# Design review: a nanobody against a DUF4365 protein

The target is a DUF4365 domain-containing protein from a Chloroflexota bacterium. The site is mostly helical, with some strand and loop residues alongside.

Target sequence: MAITNTQQGVITEAEFAKIAILTSNGRLVPTRALADDDRRDFEIHIRRHFRESLAVQVKTTKQLRLHGRSRVLQINFRVKAPLVSDEHLYYFLAHFDIKAMGYTDPVFLVPSPFFHKHAVHLVSRGIIQLQFKASMEPNAKGMWTPFASPQAELGARILEILKSGFSVQLGLAPTVAELIGLPGVVWLQRPMPAPASRRSLAA

Starting nanobody (VHH): QVQLQESGGGLVQAGGSLRLSCAVSGIISSIIAVYWYRQAPGKQRELVAIITSKGYEFYADSAKGRFTISRDNTKNTVYLQMDNLKPEDTAVYYCNARGPYGVYWGQGTQVTVSS

The predicted pose of the binder on its target:
């Protein structure tokens, strides 16, 4: 029995919300925007804590590729420009196994500045094509590997992000200056900082 | 870039206590959270506790009420205090430091709880 792409979206988004709630021991509140003009599936806050939220875009596939013995998660999609980067915006990427009725581990939770820097494939006539391709093997070595984890850790990972604060992440992180020049990518900040004032601290 | 060294493991009787240490060195300014994991033989790695750079603590259900994560910023060391230990707590314990775009693992320390 084949489900539609719209039905798959509903199922996979519901699975994300379920796992976020359960793996945070009920501390996370996923919410959905009534009008989704910002291309996000959820805004997530900690119950009774309203100052910080995490916006999440859920991207899934029901296909899992094999290259030899390696499982590879590949997700391609297109969005209308502009593509907004913000440290409060993350992509969740996973394989959803219809027969098992759930995600396959690992899942990926990637901050949008990093995702947009590395997944933007082509920008043409106001359309941005994104490609995500990551090994799912436990000993994988690649740029996406730091963002991989078992789905059982999803709630804890989101709590860690929300409770660590934003703007203190340095080292190999792109600077504001490095992100300003990316085609079709803008920073959304309140207010937008001057480029020279957002230098990365030394790694 | 970042190096982690666990210590404090060993053999302990059931009901006893241990304090594990995770010393963090190298370029530590990018670390936003430190996680403790454990892995028993033949089982998958299991999250135990998290402490963030702002001091927020998270505990997995298996650690509930018995384990306490803490840190000493003057020593760049994160601790896992484990009380009322049970044989099922026997595992290799790993610390993991997370930055915004990278993670770093220690080599692990063995904890063995005898009945």
């Amino acid at each position: 029995m084949a489900i539609t792409n719209t039905q798959q979206g509903v199922i996979t988004e519901a699975e994300f919300a379920k796992i976020a709630i359960l793996t945070s021991n009920g501390r996370l509140v996923p919410t959905r925007a009534l009008a989704d003009d910002d291309r996000r599936d959820f805004e997530i806050h900690i119950r009774r804590h309203f100052r910080e939220s995490l916006a999440v875009q859920v991207k899934t596939t029901k296909q899992l590729r094999l290259h030899g013995r390696s499982r590879v998660l590949q997700i391609n999609f297109r969005v209308k420009a502009p593509l907004v980067s913000d440290e409060h915006l993350y992509y969740f990427l996973a394989h959803f196994d219809i027969k098992a009725m759930g995600y396959t581990d690992p899942v990926f939770l990637v901050p949008s500045p990093f995702f947009h820097k590395h997944a933007v494939h082509l920008v043409s006539r106001g359309i941005i094509q994104l490609q995500f391709k990551a090994s799912m093997e436990p000993n994988a070595k690649g740029m996406w590997t730091p963002f991989a984890s078992p789905q059982a850790e999803l709630g804890a990972r989101i709590l860690e992000i929300l409770k660590s604060g934003f703007s203190v992440q340095l080292g190999l992180a792109p600077t504001v200056a490095e992100l300003i020049g990316l085609p079709g990518v803008v920073w959304l900040q309140r207010p937008m900082p001057a480029p020279a004032s957002r230098r990365s601290l030394a790694a | 870039q970042v190096q982690l060294q666990e210590s404090g493991g060993g053999l302990v009787q059931a009901g006893g206590s241990l304090r594990l240490s995770c010393a963090v060195s190298g370029i530590i300014s990018s670390i936003i959270a430190v996680y403790w994991y454990r892995q028993a033989p033949g089982k998958q790695r299991e999250l135990v506790a998290i402490i963030t750079s702002k001091g927020y603590e998270f505990y997995a259900d298996s650690a509930k009420g018995r384990f306490t994560i803490s840190r000493d910023n003057t020593k760049n060391t994160v601790y896992l205090q484990m009380d009322n230990l049970k044989p099922e707590d026997t595992a290799v314990y790993y610390c993991n430091a997370r930055g915004p775009y990278g993670v770093y693992w220690g080599q692990g320390t063995q904890v063995t709880v005898s009945s």

Structures and binding changes alike come from computer predictions of each variant's interface, not from measurement. Numbering is sequential along each chain and follows no antibody scheme. Every substitution is made in the binder, on the running best.

## The aromatic contacts and CDR1

Trial 1 combines Phe58→Tyr and Tyr101→Asp. Phe58, in CDR2, rests on target Ala156 and Leu159, while Tyr101, in CDR3, lies against target Pro111, Phe114, Phe147, Leu172, Ala173 and Pro174. What the pair does is sharply reduce predicted binding. No reliable pose emerges. A charge on so hydrophobic a patch is a likely cost, though the two substitutions cannot be separated.

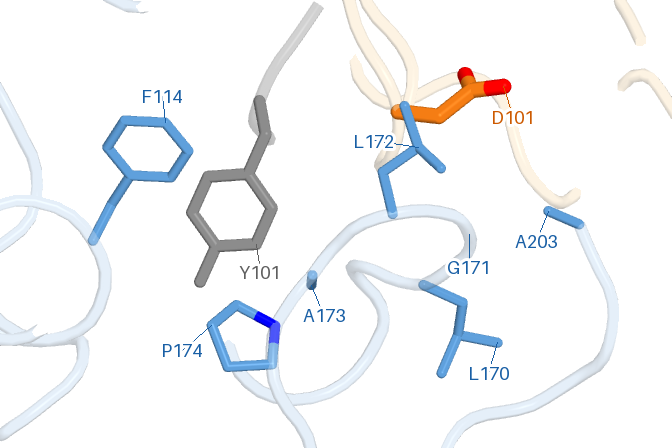
Tyr101→Asp laid onto the earlier pose, with the old side chain gray, the new one orange, and target residues including Phe114, Leu172 and Pro174 blue. In every panel, a dashed line is a polar contact in that particular model; only those that persist from model to model count as bonds in the text.

Trial 2 examines Ser29→Val in CDR1 and Tyr59→Gln in CDR2, where neither original residue touches the target consistently. Predicted binding is greatly diminished, and the binder's placement becomes uncertain. The contacts do not explain the loss.

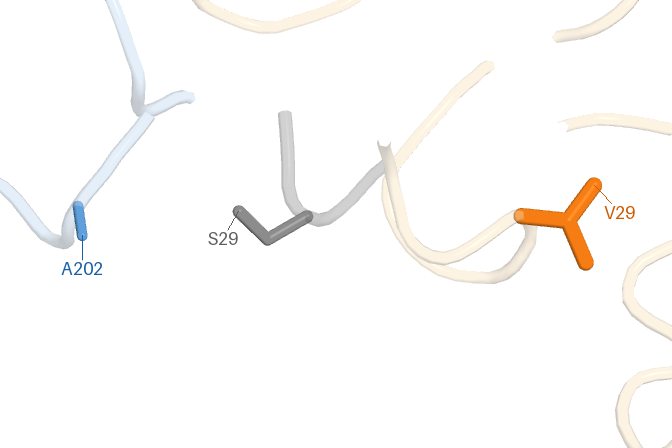
Ser29→Val laid onto the earlier pose, with target Ala202.

Trial 3 pairs Phe58→Tyr with Tyr101→Ile, again changing the ring on target Ala156 and Leu159 and the ring on the patch around target Phe114. Against the running best, the variant is predicted to be weaker, and it has no dependable pose. The loss is smaller than in trial 1, which differs only at position 101, so this patch seems to tolerate a hydrophobic side chain better than a charged one.

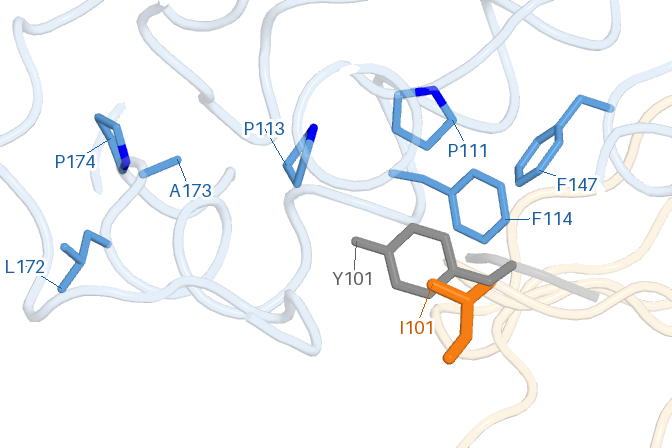
Tyr101→Ile with target Pro111, Phe114, Phe147 and Leu172.

## Around target Ser164

Trial 4 makes Ile32→Gln in CDR1 and Lys54→Leu in CDR2. Both old residues touch target Ser164, and Ile32 also forms a backbone hydrogen bond to it. Once they are replaced, the binder is expected to grip far more loosely than the running best, which is still the starting design. No trustworthy pose remains. Ile32 may help shape its loop, but either substitution could be responsible.

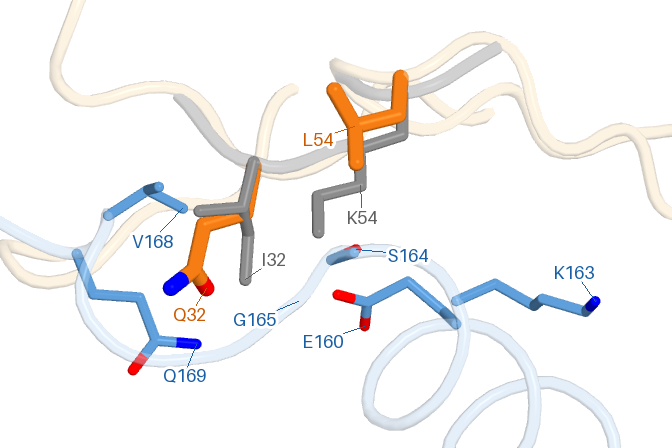
Ile32→Gln and Lys54→Leu laid onto the earlier pose, with target Glu160, Lys163 and Ser164.

Trial 5 looks at Lys54→Thr alone, shortening the side chain that leans on target Ser164. The prediction is that it enhances binding. Thr54 keeps that contact and adds a hydrogen bond to the backbone of target Lys163, while binder Ile32 loses its bond to target Ser164. A short hydroxyl side chain plausibly suits the exposed backbone at this helix end, at least in this version of CDR2. Thr54 is carried forward.

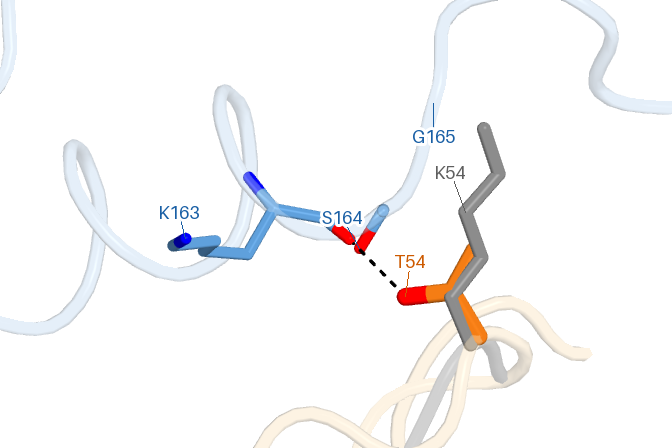
Lys54→Thr with target Lys163, Ser164 and Gly165.

## The CDR3 loop

Trial 6 combines Tyr101→Met and Val103→Thr. Tyr101 now covers target Pro111, Phe114, Phe147, Leu170, Ala173 and Pro174, and Val103 sits against target Pro146. The modelled effect on binding is an impairment. The pose shifts, Met101 only grazes target Pro146 and Leu172, and Thr103 hardly reaches Pro146. Binder Arg98 also loses its hydrogen bond to that proline's backbone. A flexible methionine probably cannot replace a broad ring, though the more polar Thr103 may contribute.

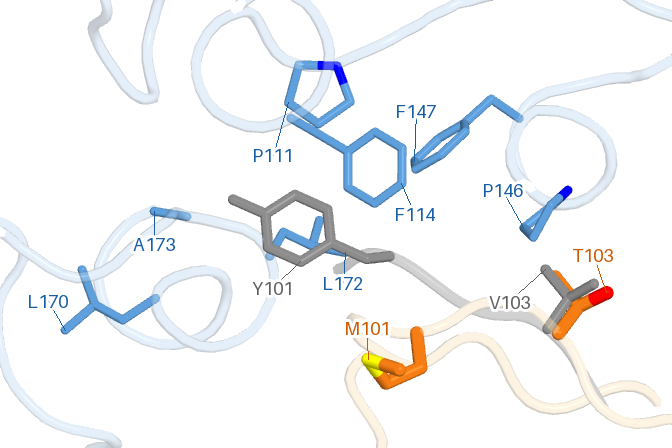
Tyr101→Met and Val103→Thr with target Phe114, Pro146, Phe147 and Leu172.

Trial 7 makes Pro100→Tyr, replacing a residue that lies on target Val168 and Leu170. What this does is cut predicted binding severely, leaving no well-defined pose. Proline may hold CDR3 in a shape that fits, or tyrosine may simply be too large here.

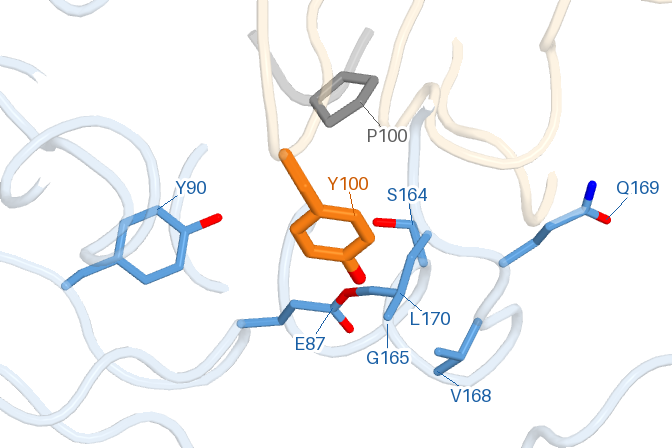
Pro100→Tyr with target Tyr90, Val168 and Leu170.

## Facing target Glu160 and Lys163

Trial 8 examines Thr52→Asn, at a CDR2 position that touches target Glu160. Computed binding is diminished by it. Asn52 keeps the contact and hydrogen-bonds to the backbone of target Glu160 and Lys163, but the binder shifts. Its Tyr56 gains contact with target Glu160, while its Arg98 comes off target Arg157 and its Tyr101 off target Pro111. In this background, the CDR3 losses may outweigh the new bonds.

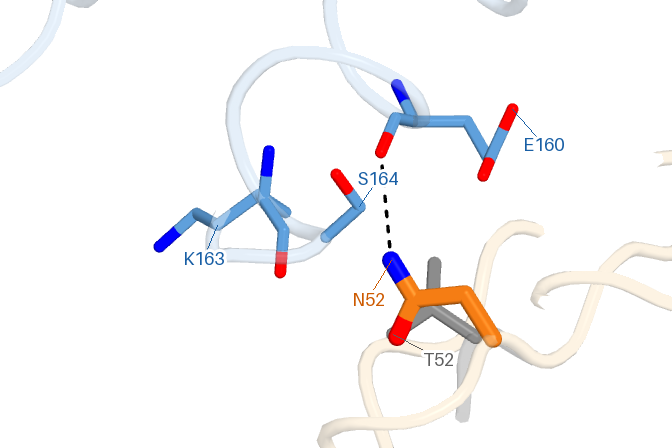
Thr52→Asn with target Glu160, Lys163 and Ser164.

Trial 9 makes Tyr35→Lys in CDR1, where the tyrosine both lies against target Glu160 and hydrogen-bonds to it. Compared with the running best, predicted binding is far weaker, and the binder cannot be placed reliably. Lysine could in principle pair with glutamate, so the result suggests that the ring's shape and hydroxyl placement matter more than opposite charge.

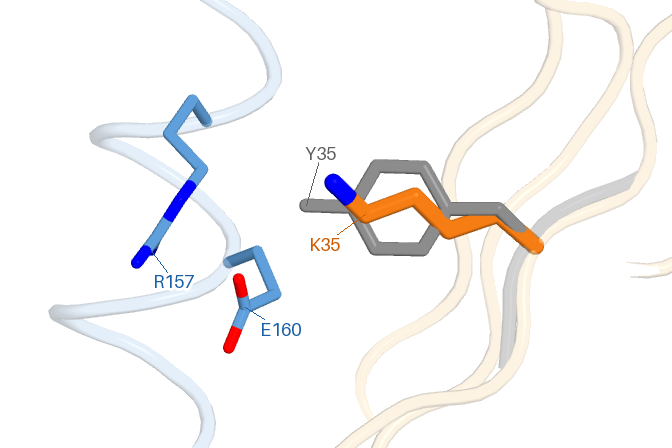
Tyr35→Lys laid onto the earlier pose, with target Arg157 and Glu160.

Trial 10 combines Ser53→Lys and Tyr56→Phe in CDR2. Ser53 just brushes target Ser164, while Tyr56 hydrogen-bonds to target Arg27 and rests on target Lys163. With both changes, the binder is expected to grip more tightly than the running best. In a shifted pose, Phe56 lies against target Arg27, Leu159 and Lys163, and binder Asp61 gains a hydrogen bond to target Asn25. Lys53 makes no lasting contact. Removing the hydroxyl may let the ring settle onto nonpolar surface, but neither substitution is tested alone. Both are carried forward.

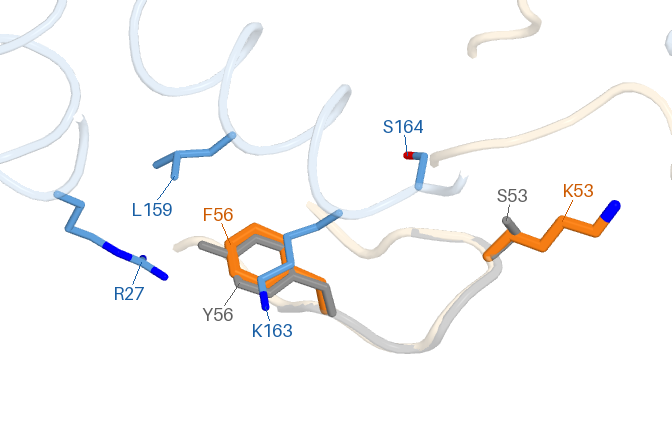
Tyr56→Phe and Ser53→Lys with target Arg27, Leu159, Lys163 and Ser164.

Trial 11 looks at the reversion Thr54→Lys, replacing the residue that touches target Ser164 and bonds to the backbone of target Lys163. The prediction is that it does essentially nothing to binding. Lys54 keeps the Ser164 contact without the hydrogen bond, so that bond appears dispensable in the altered CDR2. The running best retains Thr54.

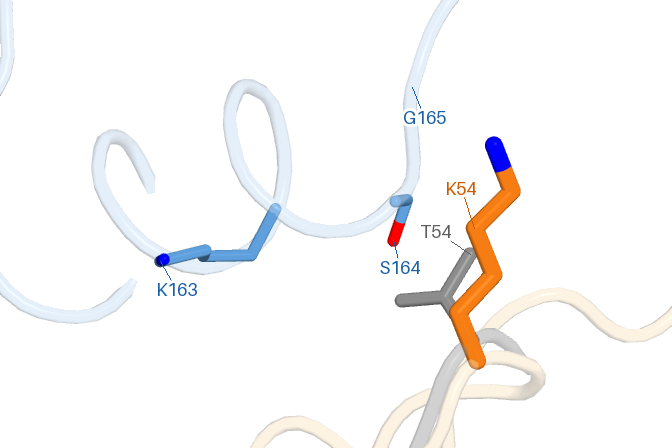
Thr54→Lys with target Lys163, Ser164 and Gly165.

## CDR1 and its neighbouring loops

Trial 12 makes Ser29→Phe, at a CDR1 position with no persistent target contact. The modelled effect on binding is a large impairment. Phe29 makes no regular contact either, yet the pose moves. Binder Lys53 meets target Ser164, binder Phe56 leaves target Leu159, and binder Asp61 loses its bond to target Asn25. Together with trial 2, this hints that the loop's shape depends on a small or polar residue here.

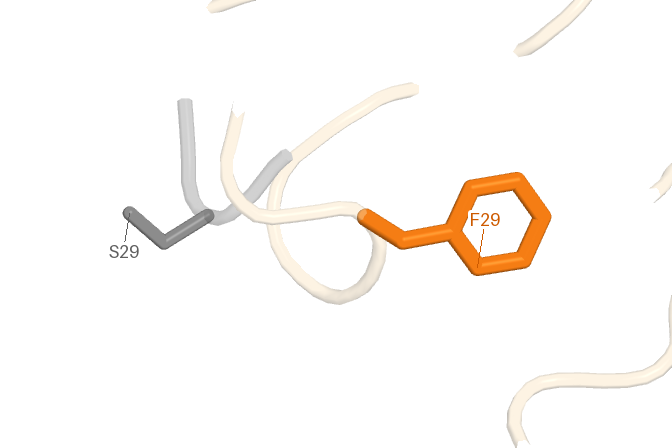
Ser29→Phe with the old binder laid onto the new pose and no target residue near enough to draw.

Trial 13 pairs Ala33→Lys in CDR1 with Phe58→His in CDR2. Ala33 sits against target Glu160, and Phe58 against target Ala156 and Leu159. What the pair does is greatly reduce predicted binding, and no credible pose results. Lysine may not fit the space alanine occupies, histidine may be too polar for its hydrophobic partners, or both.

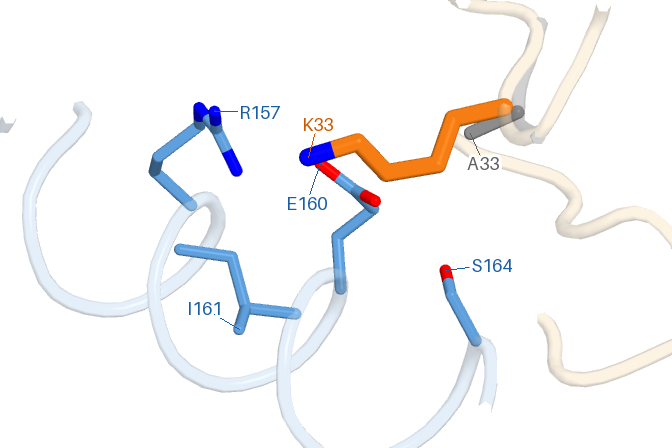
Ala33→Lys laid onto the earlier pose, with target Arg157, Glu160, Ile161 and Ser164.

Trial 14 examines Ile32→Val and Thr54→Pro. Both old residues touch target Ser164, and Thr54 bonds to the backbone of target Lys163. Computed binding is heavily diminished, and the pose is unresolved. Losing that bond is an unlikely explanation, given trial 11. Proline may instead distort CDR2, or the loss of Ile32, shared with trial 4, may unsettle CDR1.

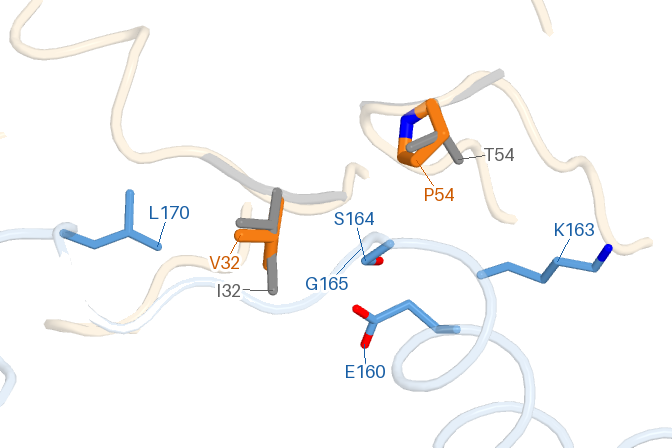
Thr54→Pro and Ile32→Val laid onto the earlier pose, with target Glu160, Lys163 and Ser164.

Trial 15 combines Thr52→Asn with Gly99→Leu. Thr52 touches target Glu160, while Gly99, in CDR3, has no stable target contact. Against the running best, predicted binding is stronger, and both substitutions are kept. Asn52 bonds to the backbone of target Glu160 and Lys163, as in trial 8, and now to the Glu160 side chain too. Binder Phe56 also reaches Glu160. Binder Arg98 no longer sits near the like charge of target Arg157, although its hydrogen bond to target Pro146 is lost, as is that of binder Asp61 to target Asn25.

Leu99 does not engage the target consistently, so it may act by reshaping CDR3. It cannot take sole credit for the contrast with trial 8, because binder positions 53 and 56 also differ.

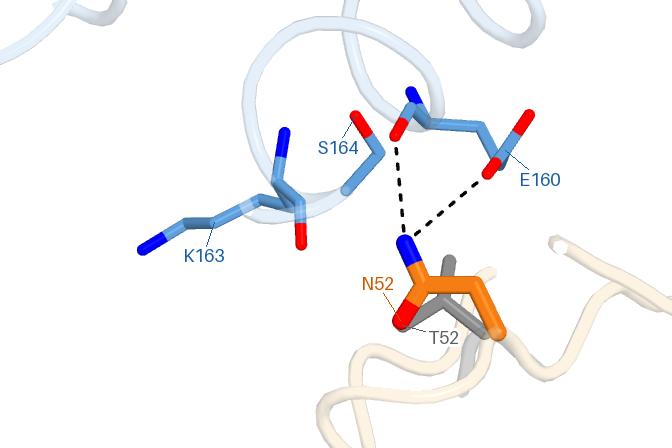
Thr52→Asn with target Glu160, Lys163 and Ser164.

## The interface as a whole

The best design overall comes from trial 15 and carries Thr52→Asn, Ser53→Lys, Lys54→Thr, Tyr56→Phe and Gly99→Leu. It is predicted to bind far better than the starting nanobody, and its interface is modelled with confidence.

Final sequence: QVQLQESGGGLVQAGGSLRLSCAVSGIISSIIAVYWYRQAPGKQRELVAIINKTGFEFYADSAKGRFTISRDNTKNTVYLQMDNLKPEDTAVYYCNARLPYGVYWGQGTQVTVSS

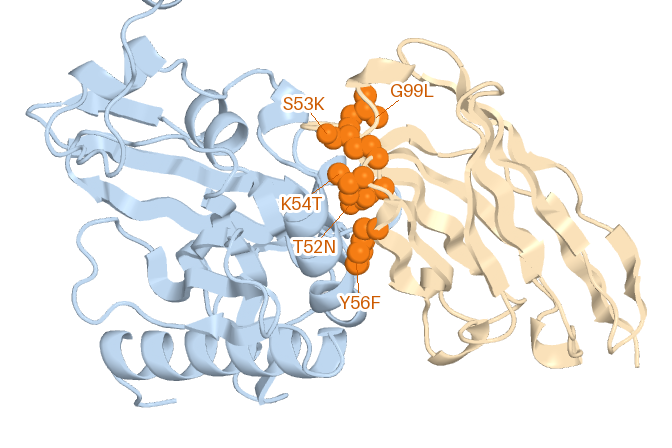
The whole final complex, with the target pale blue, the binder pale orange, and side chains that differ from the start as orange spheres.

The predictions favor a binder built around target Glu160. It is met by a small Ala33, hydrogen bonds from Tyr35 and Asn52, and a salt bridge from Arg98. Asn52 is favored only in the company of Lys53, Phe56 and Leu99. Along the same helix, the binder's hydrophobic Ile50, Phe56 and Phe58 cover target Ala156 and Leu159 between them, and framework Tyr37 bonds to target Glu153 and Arg157. At the helix end, binder position 54 accepts threonine or lysine.

In CDR3, the predictions favor nonpolar and aromatic side chains: Pro100 on target Leu170, Tyr101 on target Pro111 and Phe114, and Val103 on target Pro146.

They disfavor lysine at binder position 35 and large aromatic rings at 29 or 100. On the weaker evidence of paired substitutions, they also argue against lysine at 33, proline at 54, and replacing Ile32, Phe58 or Tyr101. Loop positions that do not touch the target still need care, since a change there can move the whole modelled pose.